The surface covered by the binder, on an N-acetyltransferase from Sphaerotilaceae, took in several strands, a glycine-rich loop with its flanking helices, and another helix bearing a pair of arginines. The binder, an 80-residue minibinder, met this surface with three helices.

Target sequence: MNPPVQHNPDQNRFECSLQGALALCQYRRRDGGVDFVHTEVPEALSGQGVAAAMVRQALEWARSEGLSVRPLCSYVASYMRRHPETQDLLERGA

Starting binder: GSASPDVLRAALDELTELYRPWNATLREFEREHGTSEGADEMIEPINVRINAEYRAFRAKYPGVDQEEADDLHEEAYRRQ

Structure prediction before any mutation:
């Protein structure tokens, strides 16, 4: 199942609204880059791949926008380490 | 955001110390599971625990707004 991820640019986040709960991947834009600052999945949605789906789409978005990435939250940092094809997005010195 | 410098320093120190065991736990998971099928789903209970600890941290510092929290995340990251 593919969780329904939506980009909410007004709130600077990717989100998944499912089963009455909201998961989010929060970011902050910087000149030429993006910081991923917090990833949260409610326990009710745990085990359904929601965080990975949000982060995958967030990183694809960052790529399409030409943004370098700083993974300031532990989840995104771990995701990028586990998915080596995303590592070219890392801001130099990050 | 109008949290005092003393409050921001305390929050930063605490967030920095939260990152240490979080990152250690995630790196241990990565060593055990790597990119194996299902790893993205298997990691989610770890993230649930991290989220719970983060919520407790935020509740301890209610005067720190979102912009200030974002700044703290950047600084805590630089400490690691």
């Amino acid at each position: 199942m593919n969780p329904p991820v939506q980009h909410n640019p007004d709130q600077n986040r990717f989100e998944c609204s499912l089963q009455g709960a909201l998961a989010l991947c929060q970011y902050r834009r910087r000149d030429g880059g993006v910081d991923f600052v917090h990833t949260e999945v409610p326990e009710a949605l745990s085990g359904q791949g929601v965080a990975a789906a949000m982060v995958r789409q967030a990183l694809e978005w960052a790529r399409s926008e030409g943004l370098s990435v700083r993974p300031l939250c532990s989840y995104v940092a771990s995701y990028m380490r586990r998915h080596p094809e995303t590592q070219d997005l890392l801001e130099r010195g990050a | 955001g109008s949290a005092s410098p003393d409050v921001l320093r305390a929050a930063l120190d605490e967030l920095t110390e939260l990152y240490r065991p979080w990152n250690a736990t995630l790196r241990e998971f990565e060593r055990e599971h790597g990119t194996s099928e299902g790893a993205d789903e298997m990691i989610e209970p770890i993230n649930v625990r991290i989220n719970a600890e983060y919520r407790a941290f935020r509740a301890k510092y209610p005067g720190v707004d979102q912009e200030e929290a974002d700044d703290l995340h950047e600084e805590a990251y630089r400490r690691q």

Every structure and every verdict on binding came from computation, not measurement. Each mutant was made from, and compared with, the best design so far, called the baseline.

Mutant 1 changed the binder's Y to L at position 19, E to L at position 30 and D to E at position 40. Y19 had hydrogen-bonded to the backbone of target L72, E30 had engaged target S78, R81 and R82, and D40 had paired with target R82 and H83. Computed against the baseline, the set was strongly negative for binding. The binder sat differently, with L30 off the target and its L19 and E40 only grazing it. Losing two salt bridges may have released the arginine-bearing helix, though no change was isolated.

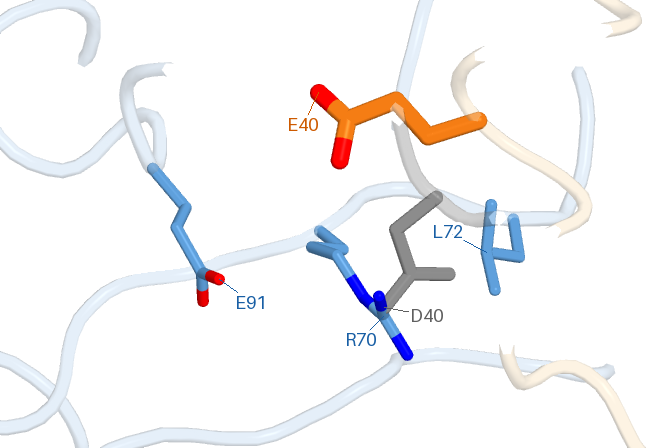
D to E at position 40 near target R70, L72 and E91 (blue), with the old side chain gray, the new one orange and the old binder laid onto the new pose. Throughout, dashed lines are the polar contacts of just the one model drawn; only those that persist from model to model count as bonds in the text.

Mutant 2 changed E to N at position 44, where the glutamate had hydrogen-bonded to the target backbone from G47 to V50. This variant was predicted to be a weaker binder than the baseline. N44 only brushed target A51 and Y75, although binder E41 picked up bonds to the loop. Backbone NH groups at the start of a helix suit a carboxylate, and asparagine probably lacked both the charge and the reach.

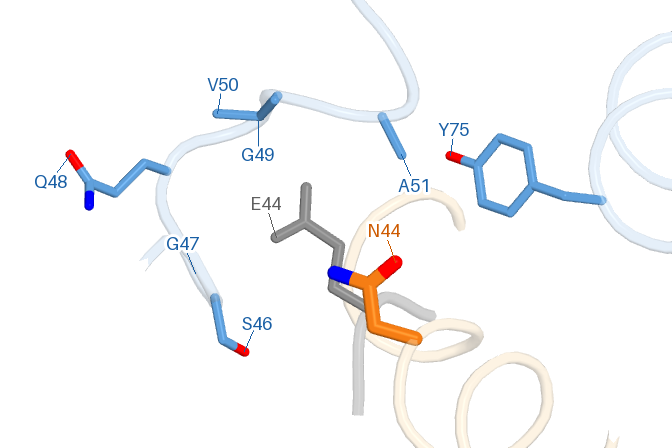
E to N at position 44, with target S46 to A51 and Y75.

Mutant 3 changed Y to A at position 54, whose ring had rested on target H38. The change severely compromised predicted affinity. The binder could no longer be placed reliably, suggesting that the ring helped to seat it.

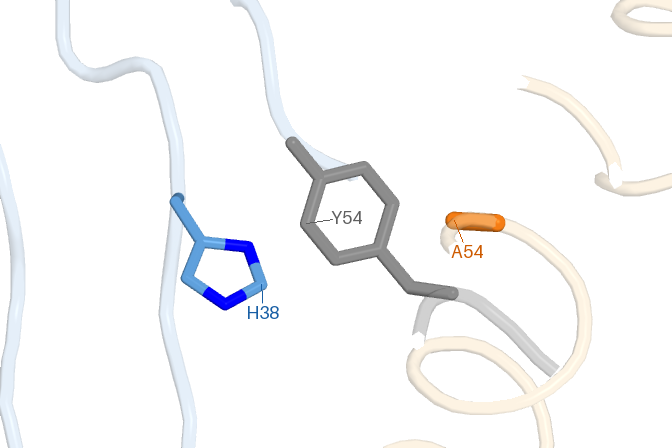
Y to A at position 54, beside target H38.

Mutant 4 changed Y to M at position 54, at the same contact with target H38. Its modelled affinity appeared lower than the baseline's. M54 found no lasting partner, and packing against target S78, R81 and R82 thinned. A flexible chain was probably a poor substitute for a flat ring against histidine.

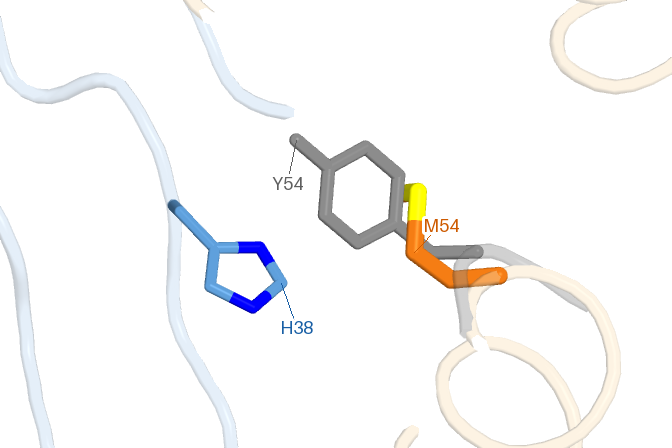
Y to M at position 54, beside target H38.

Mutant 5 combined N to L at position 47, H to I at position 73 and Y to H at position 77. N47 had lain against target Y75, H73 had skimmed target V37 and L72, and Y77 had covered target P71, L72 and A94. The computed effect on binding was strongly negative. L47 kept target Y75, while I73 grazed target S74 and H77 hydrogen-bonded to it. Binder N23 and L26 lost that serine, so the third helix may have displaced the first.

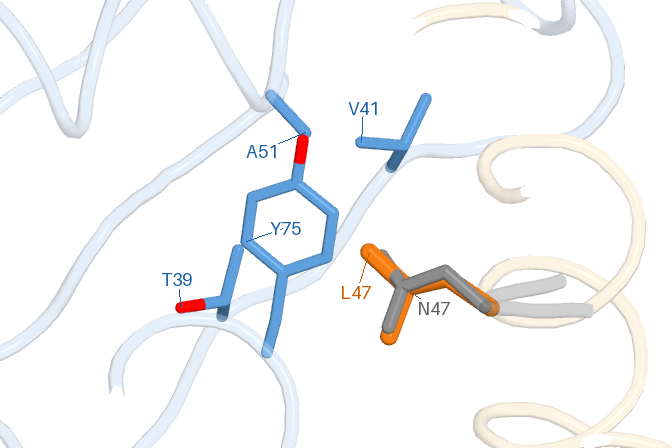
N to L at position 47, with target T39, V41, A51 and Y75.

Mutant 6 changed E to G at position 44, H to F at position 73 and R to W at position 78. E44 had held the glycine-rich loop, H73 had made only light contact, and R78 had sat near the like-charged target R70. The variant was a far weaker binder in the prediction. The pose shifted, and although F73 and W78 both found packing around target A77, G44 held nothing. The added aromatic contact apparently could not replace the bonds to the loop.

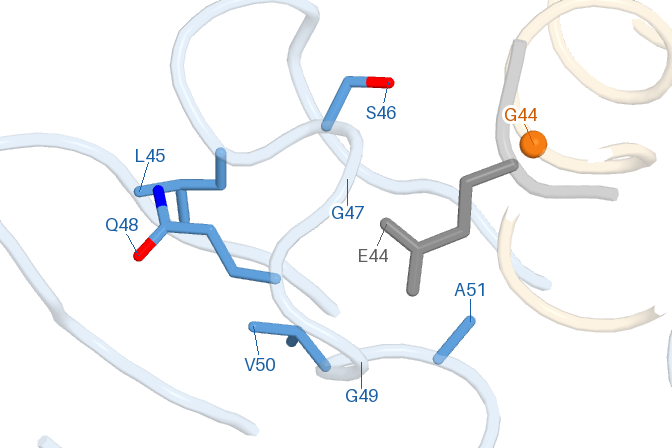
E to G at position 44, with target L45 to A51.

Mutant 7 changed E to Q at position 74, which had formed salt bridges with target R28 and R70 while lying near target D35. The change compromised computed affinity. Q74 hydrogen-bonded to that aspartate and touched target L72, but pairing with the arginines was probably worth more than relief from the neighbouring acid.

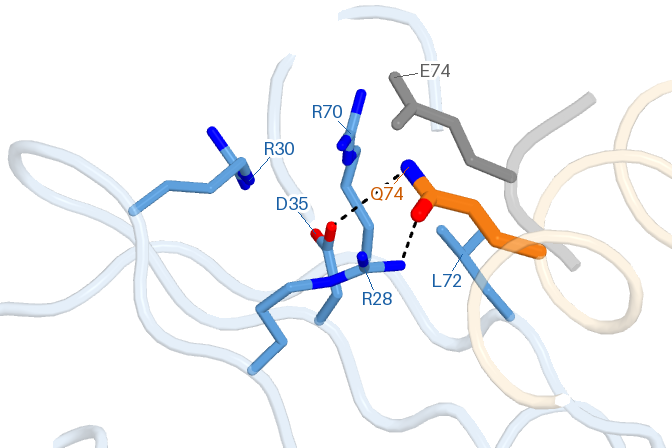
E to Q at position 74, with target R28, D35, R70 and L72.

Mutant 8 changed E to G at position 41, which had leaned on target G49. Predicted affinity seemed about the same as the baseline's, and the change was not kept. G41 scarcely reached target G47, so this glutamate appeared to contribute little, unlike binder E44.

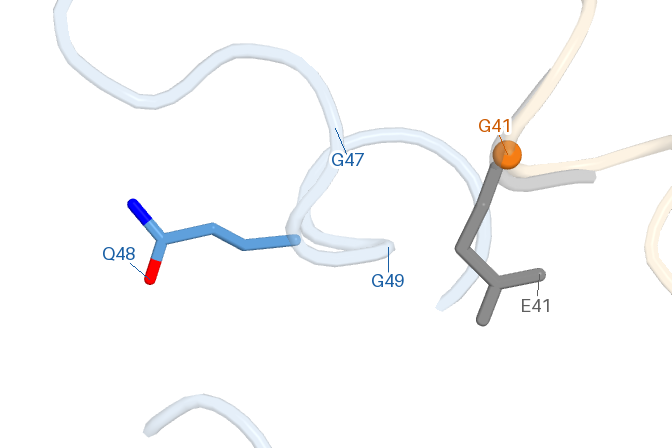
E to G at position 41, with target G47, Q48 and G49.

Mutant 9 changed W to T at position 22, I to N at position 43 and Y to M at position 77. W22 had brushed target S74, I43 had met target Y75, and Y77 had covered target P71, L72 and A94. Computed against the baseline, the combination was negative for binding. In a shifted pose, T22 lost contact, N43 stayed on target Y75 and M77 moved to target A77. Reduced nonpolar bulk may have loosened the fit.

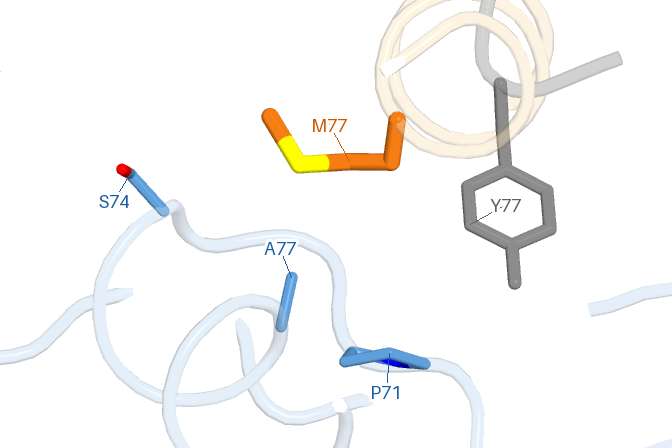
Y to M at position 77 near target P71, S74 and A77, with the old binder laid onto the new pose.

Mutant 10 changed R to W at position 27, E to L at position 44 and H to Y at position 73. The old residues had touched, respectively, target R81, the glycine-rich loop and, lightly, target V37 and L72. This variant was modelled as a much weaker binder. It adopted another pose, with W27 free, L44 on target G93 and A94, and Y73 bonded to target S74. Leucine's inability to accept the loop's hydrogen bonds was a likely contributor.

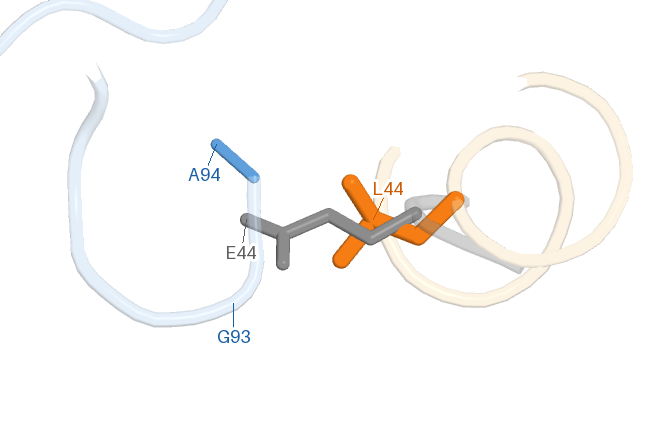
E to L at position 44 near target G93 and A94, with the old binder laid onto the new pose.

Mutant 11 changed D to E at position 70, which had rested against target R28 and V37. The change boosted predicted affinity, and this mutant became the baseline. E70 kept the same partners, while binder I43 gained packing on target R82 and binder E44 on target A51. The extra methylene may have let the binder settle more comfortably without giving up the charge, though the local contacts did not explain the gain.

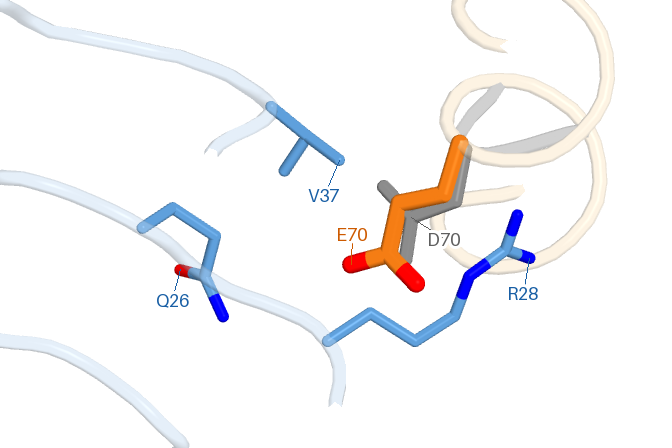
D to E at position 70, with target Q26, R28 and V37.

Mutant 12 changed E to Q at position 68, which had no regular partner on the target. Its computed affinity looked unchanged, and the baseline stayed. Q68 likewise made no lasting contact, which probably explained why its charge mattered little.

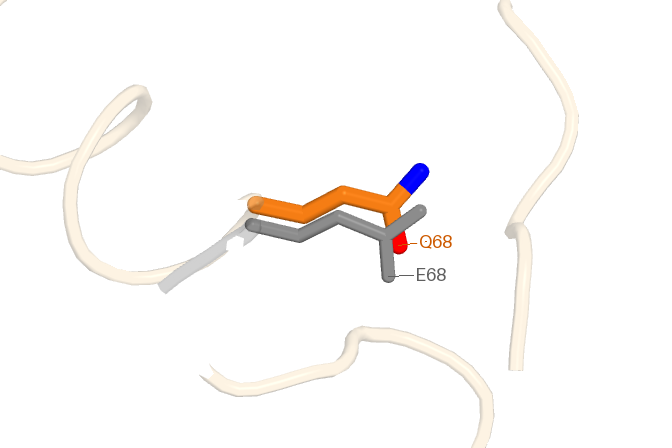
E to Q at position 68, with no target residue near enough to draw.

Mutant 13 changed Y to T at position 54, D to W at position 71 and H to S at position 73. Y54 had touched target H38, D71 had formed a salt bridge with target R28, and H73 in this baseline lay against target L72. The computed result was negative for binding. None of the replacements held the target, and binder E70 also lost its packing on target R28, pointing to a looser hold on the strands.

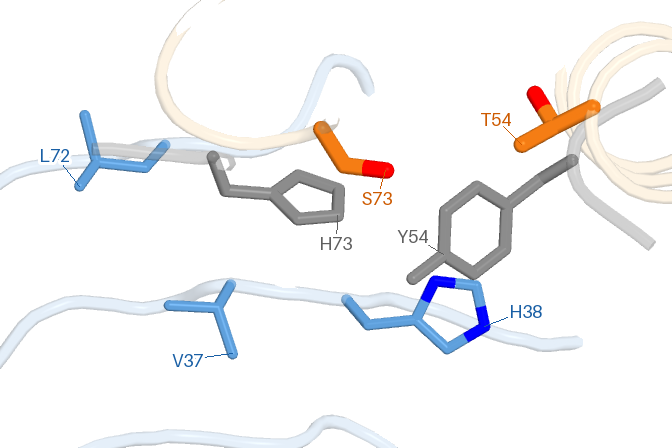
H to S at position 73 and Y to T at position 54, with target V37, H38 and L72.

Mutant 14 changed N to L at position 47, E to L at position 75 and Y to H at position 77. N47 had bonded to the backbone of target T39 and touched target Y75, binder E75 had no partner, and Y77 had covered target P71, L72 and A94. The variant was predicted to be a stronger binder and became the baseline, carrying all three changes along with E70. L47 nestled against target T39, V41 and Y75, binder L75 stayed free, and H77 kept only target L72. Leucine's fit in that largely nonpolar patch was a plausible but unisolated cause. Mutant 5 had shared L47 and H77, so its opposite result presumably reflected its I73 or its lack of E70 and L75.

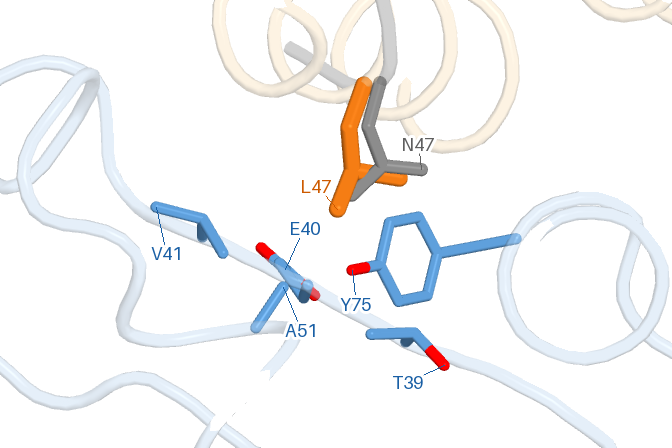
N to L at position 47, with target T39, E40, V41, A51 and Y75.

Mutant 15 changed V to T at position 48, which had leaned on target E43. The change spared modelled affinity but was not carried forward. T48 made the same contact, probably because threonine closely matches valine in shape.

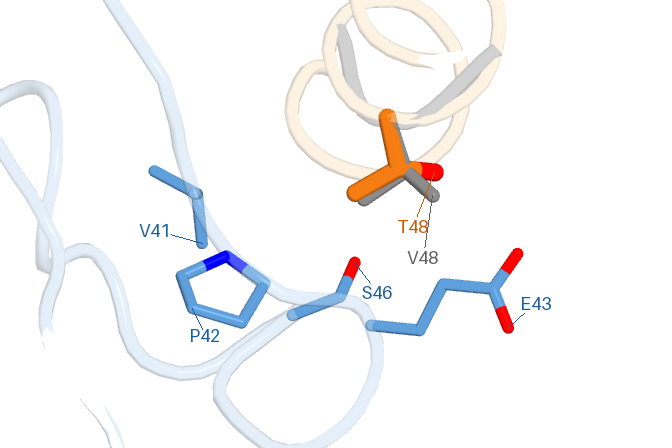
V to T at position 48, with target V41, P42, E43 and S46.

Mutant 16 changed L to I at position 26, D to S at position 40 and Q to N at position 66. L26 had touched target S74, D40 had met target A52 and paired with target R82, and Q66 had grazed target Q26. Predicted affinity appeared far lower than the baseline's. The binder slid, putting I26 on target L72 and S40 on target E91, with N66 out of contact. As in mutant 1, losing the salt bridge to target R82 may have let it move.

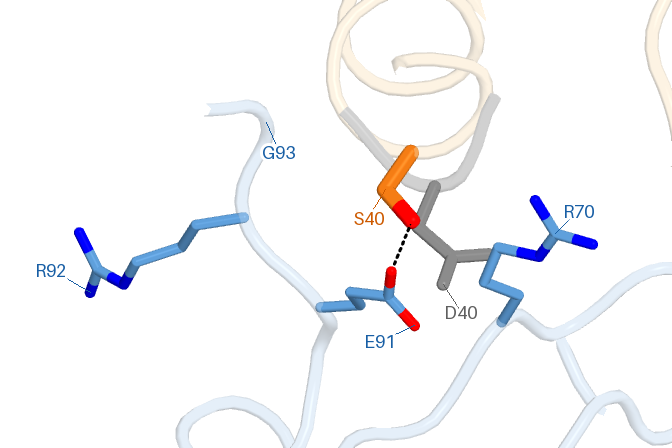
D to S at position 40 near target R70 and E91 to G93, with the old binder laid onto the new pose.

Mutant 17 changed L to I at position 47, V to A at position 48 and E to A at position 67. L47 had met target T39, V41 and Y75, V48 had touched target E43, and E67 had been free. Computed against the baseline, the set was strongly negative for binding. I47 kept the same partners, neither alanine held the target, and the first helix lost contacts with target S74 and R81. Altered packing along the second helix may have been responsible, though the contacts hardly explained so large a drop.

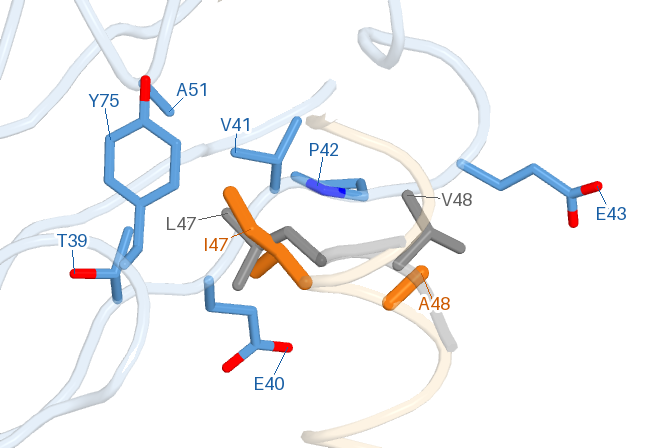
L to I at position 47 and V to A at position 48, with target T39 to E43 and Y75.

Mutant 18 changed E to Q at position 44, whose hydrogen bonds by then ran along the target backbone from G47 to A51. This variant was predicted to bind far more weakly than the baseline. The binder took a different pose, in which Q44 merely brushed target A94. Since glutamine has glutamate's length, the negative charge was probably what the loop required.

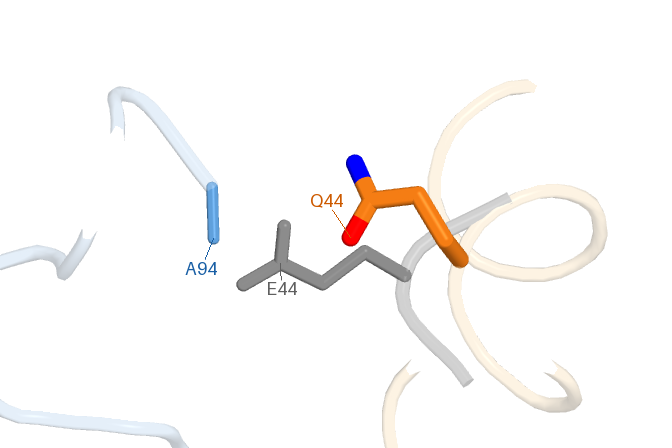
E to Q at position 44 near target A94, with the old binder laid onto the new pose.

Mutant 19 changed Y to H at position 19, Y to R at position 54 and E to D at position 67. Y19 had skimmed target S74, Y54 had rested on target H38, and E67 had been free. Together the changes compromised predicted affinity. H19 still skimmed the serine, R54 packed against and hydrogen-bonded to target H38, and D67 grazed target R28. Binder E70 and E74 lost packing on target V37 and R70, so the third helix may have sat less snugly.

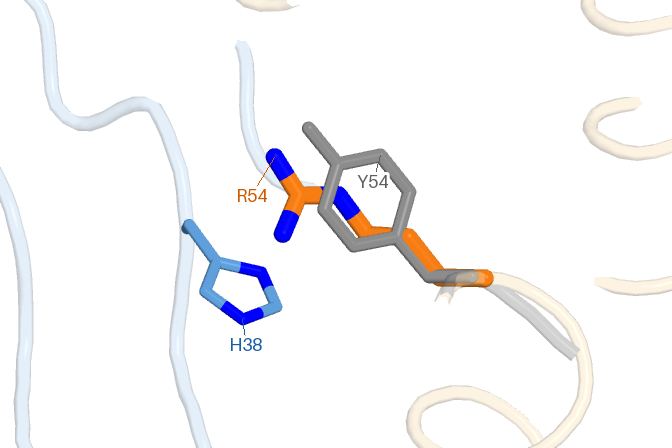
Y to R at position 54, beside target H38.

The best design was mutant 14, which had a confidently modelled interface and was predicted to bind far better than the start. It carried N to L at position 47, D to E at position 70, E to L at position 75 and Y to H at position 77.

Final binder: GSASPDVLRAALDELTELYRPWNATLREFEREHGTSEGADEMIEPILVRINAEYRAFRAKYPGVDQEEAEDLHELAHRRQ

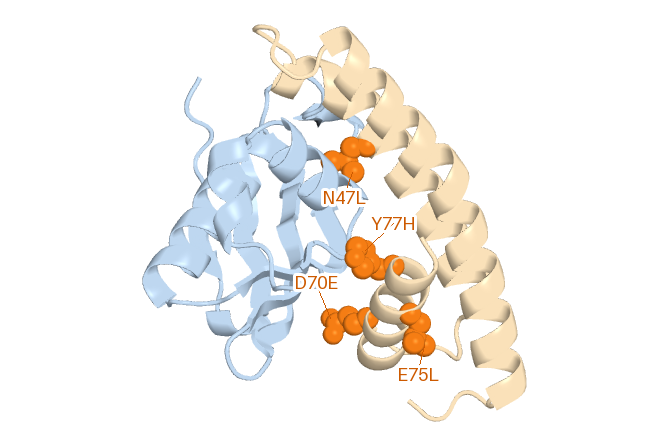
The final complex, with the target pale blue, the binder pale orange and the side chains that differ from the start as orange spheres.

Above all, the predictions favored a glutamate at binder position 44, accepting hydrogen bonds from the target backbone between G47 and A51. They also favored acids facing the target's arginines: binder E70, D71 and E74 at target R28 and R70, and binder E30 and D40 at target R81 and R82. Of these, only positions 70 and 74 were tested alone. Between those charged patches, the preferred side chains were a tyrosine at position 54 against target H38 and, less certainly, a leucine at position 47 against target T39, V41 and Y75.

Binder positions 41 and 68 tolerated a loss of charge, and position 48 accepted a side chain of similar shape. The predictions argued against neutralizing E44 or E74, removing the ring at position 54, or trading polar anchors for hydrophobic bulk. Replacing binder H73 also called for caution, since every mutant that did so fared worse, though always alongside other changes.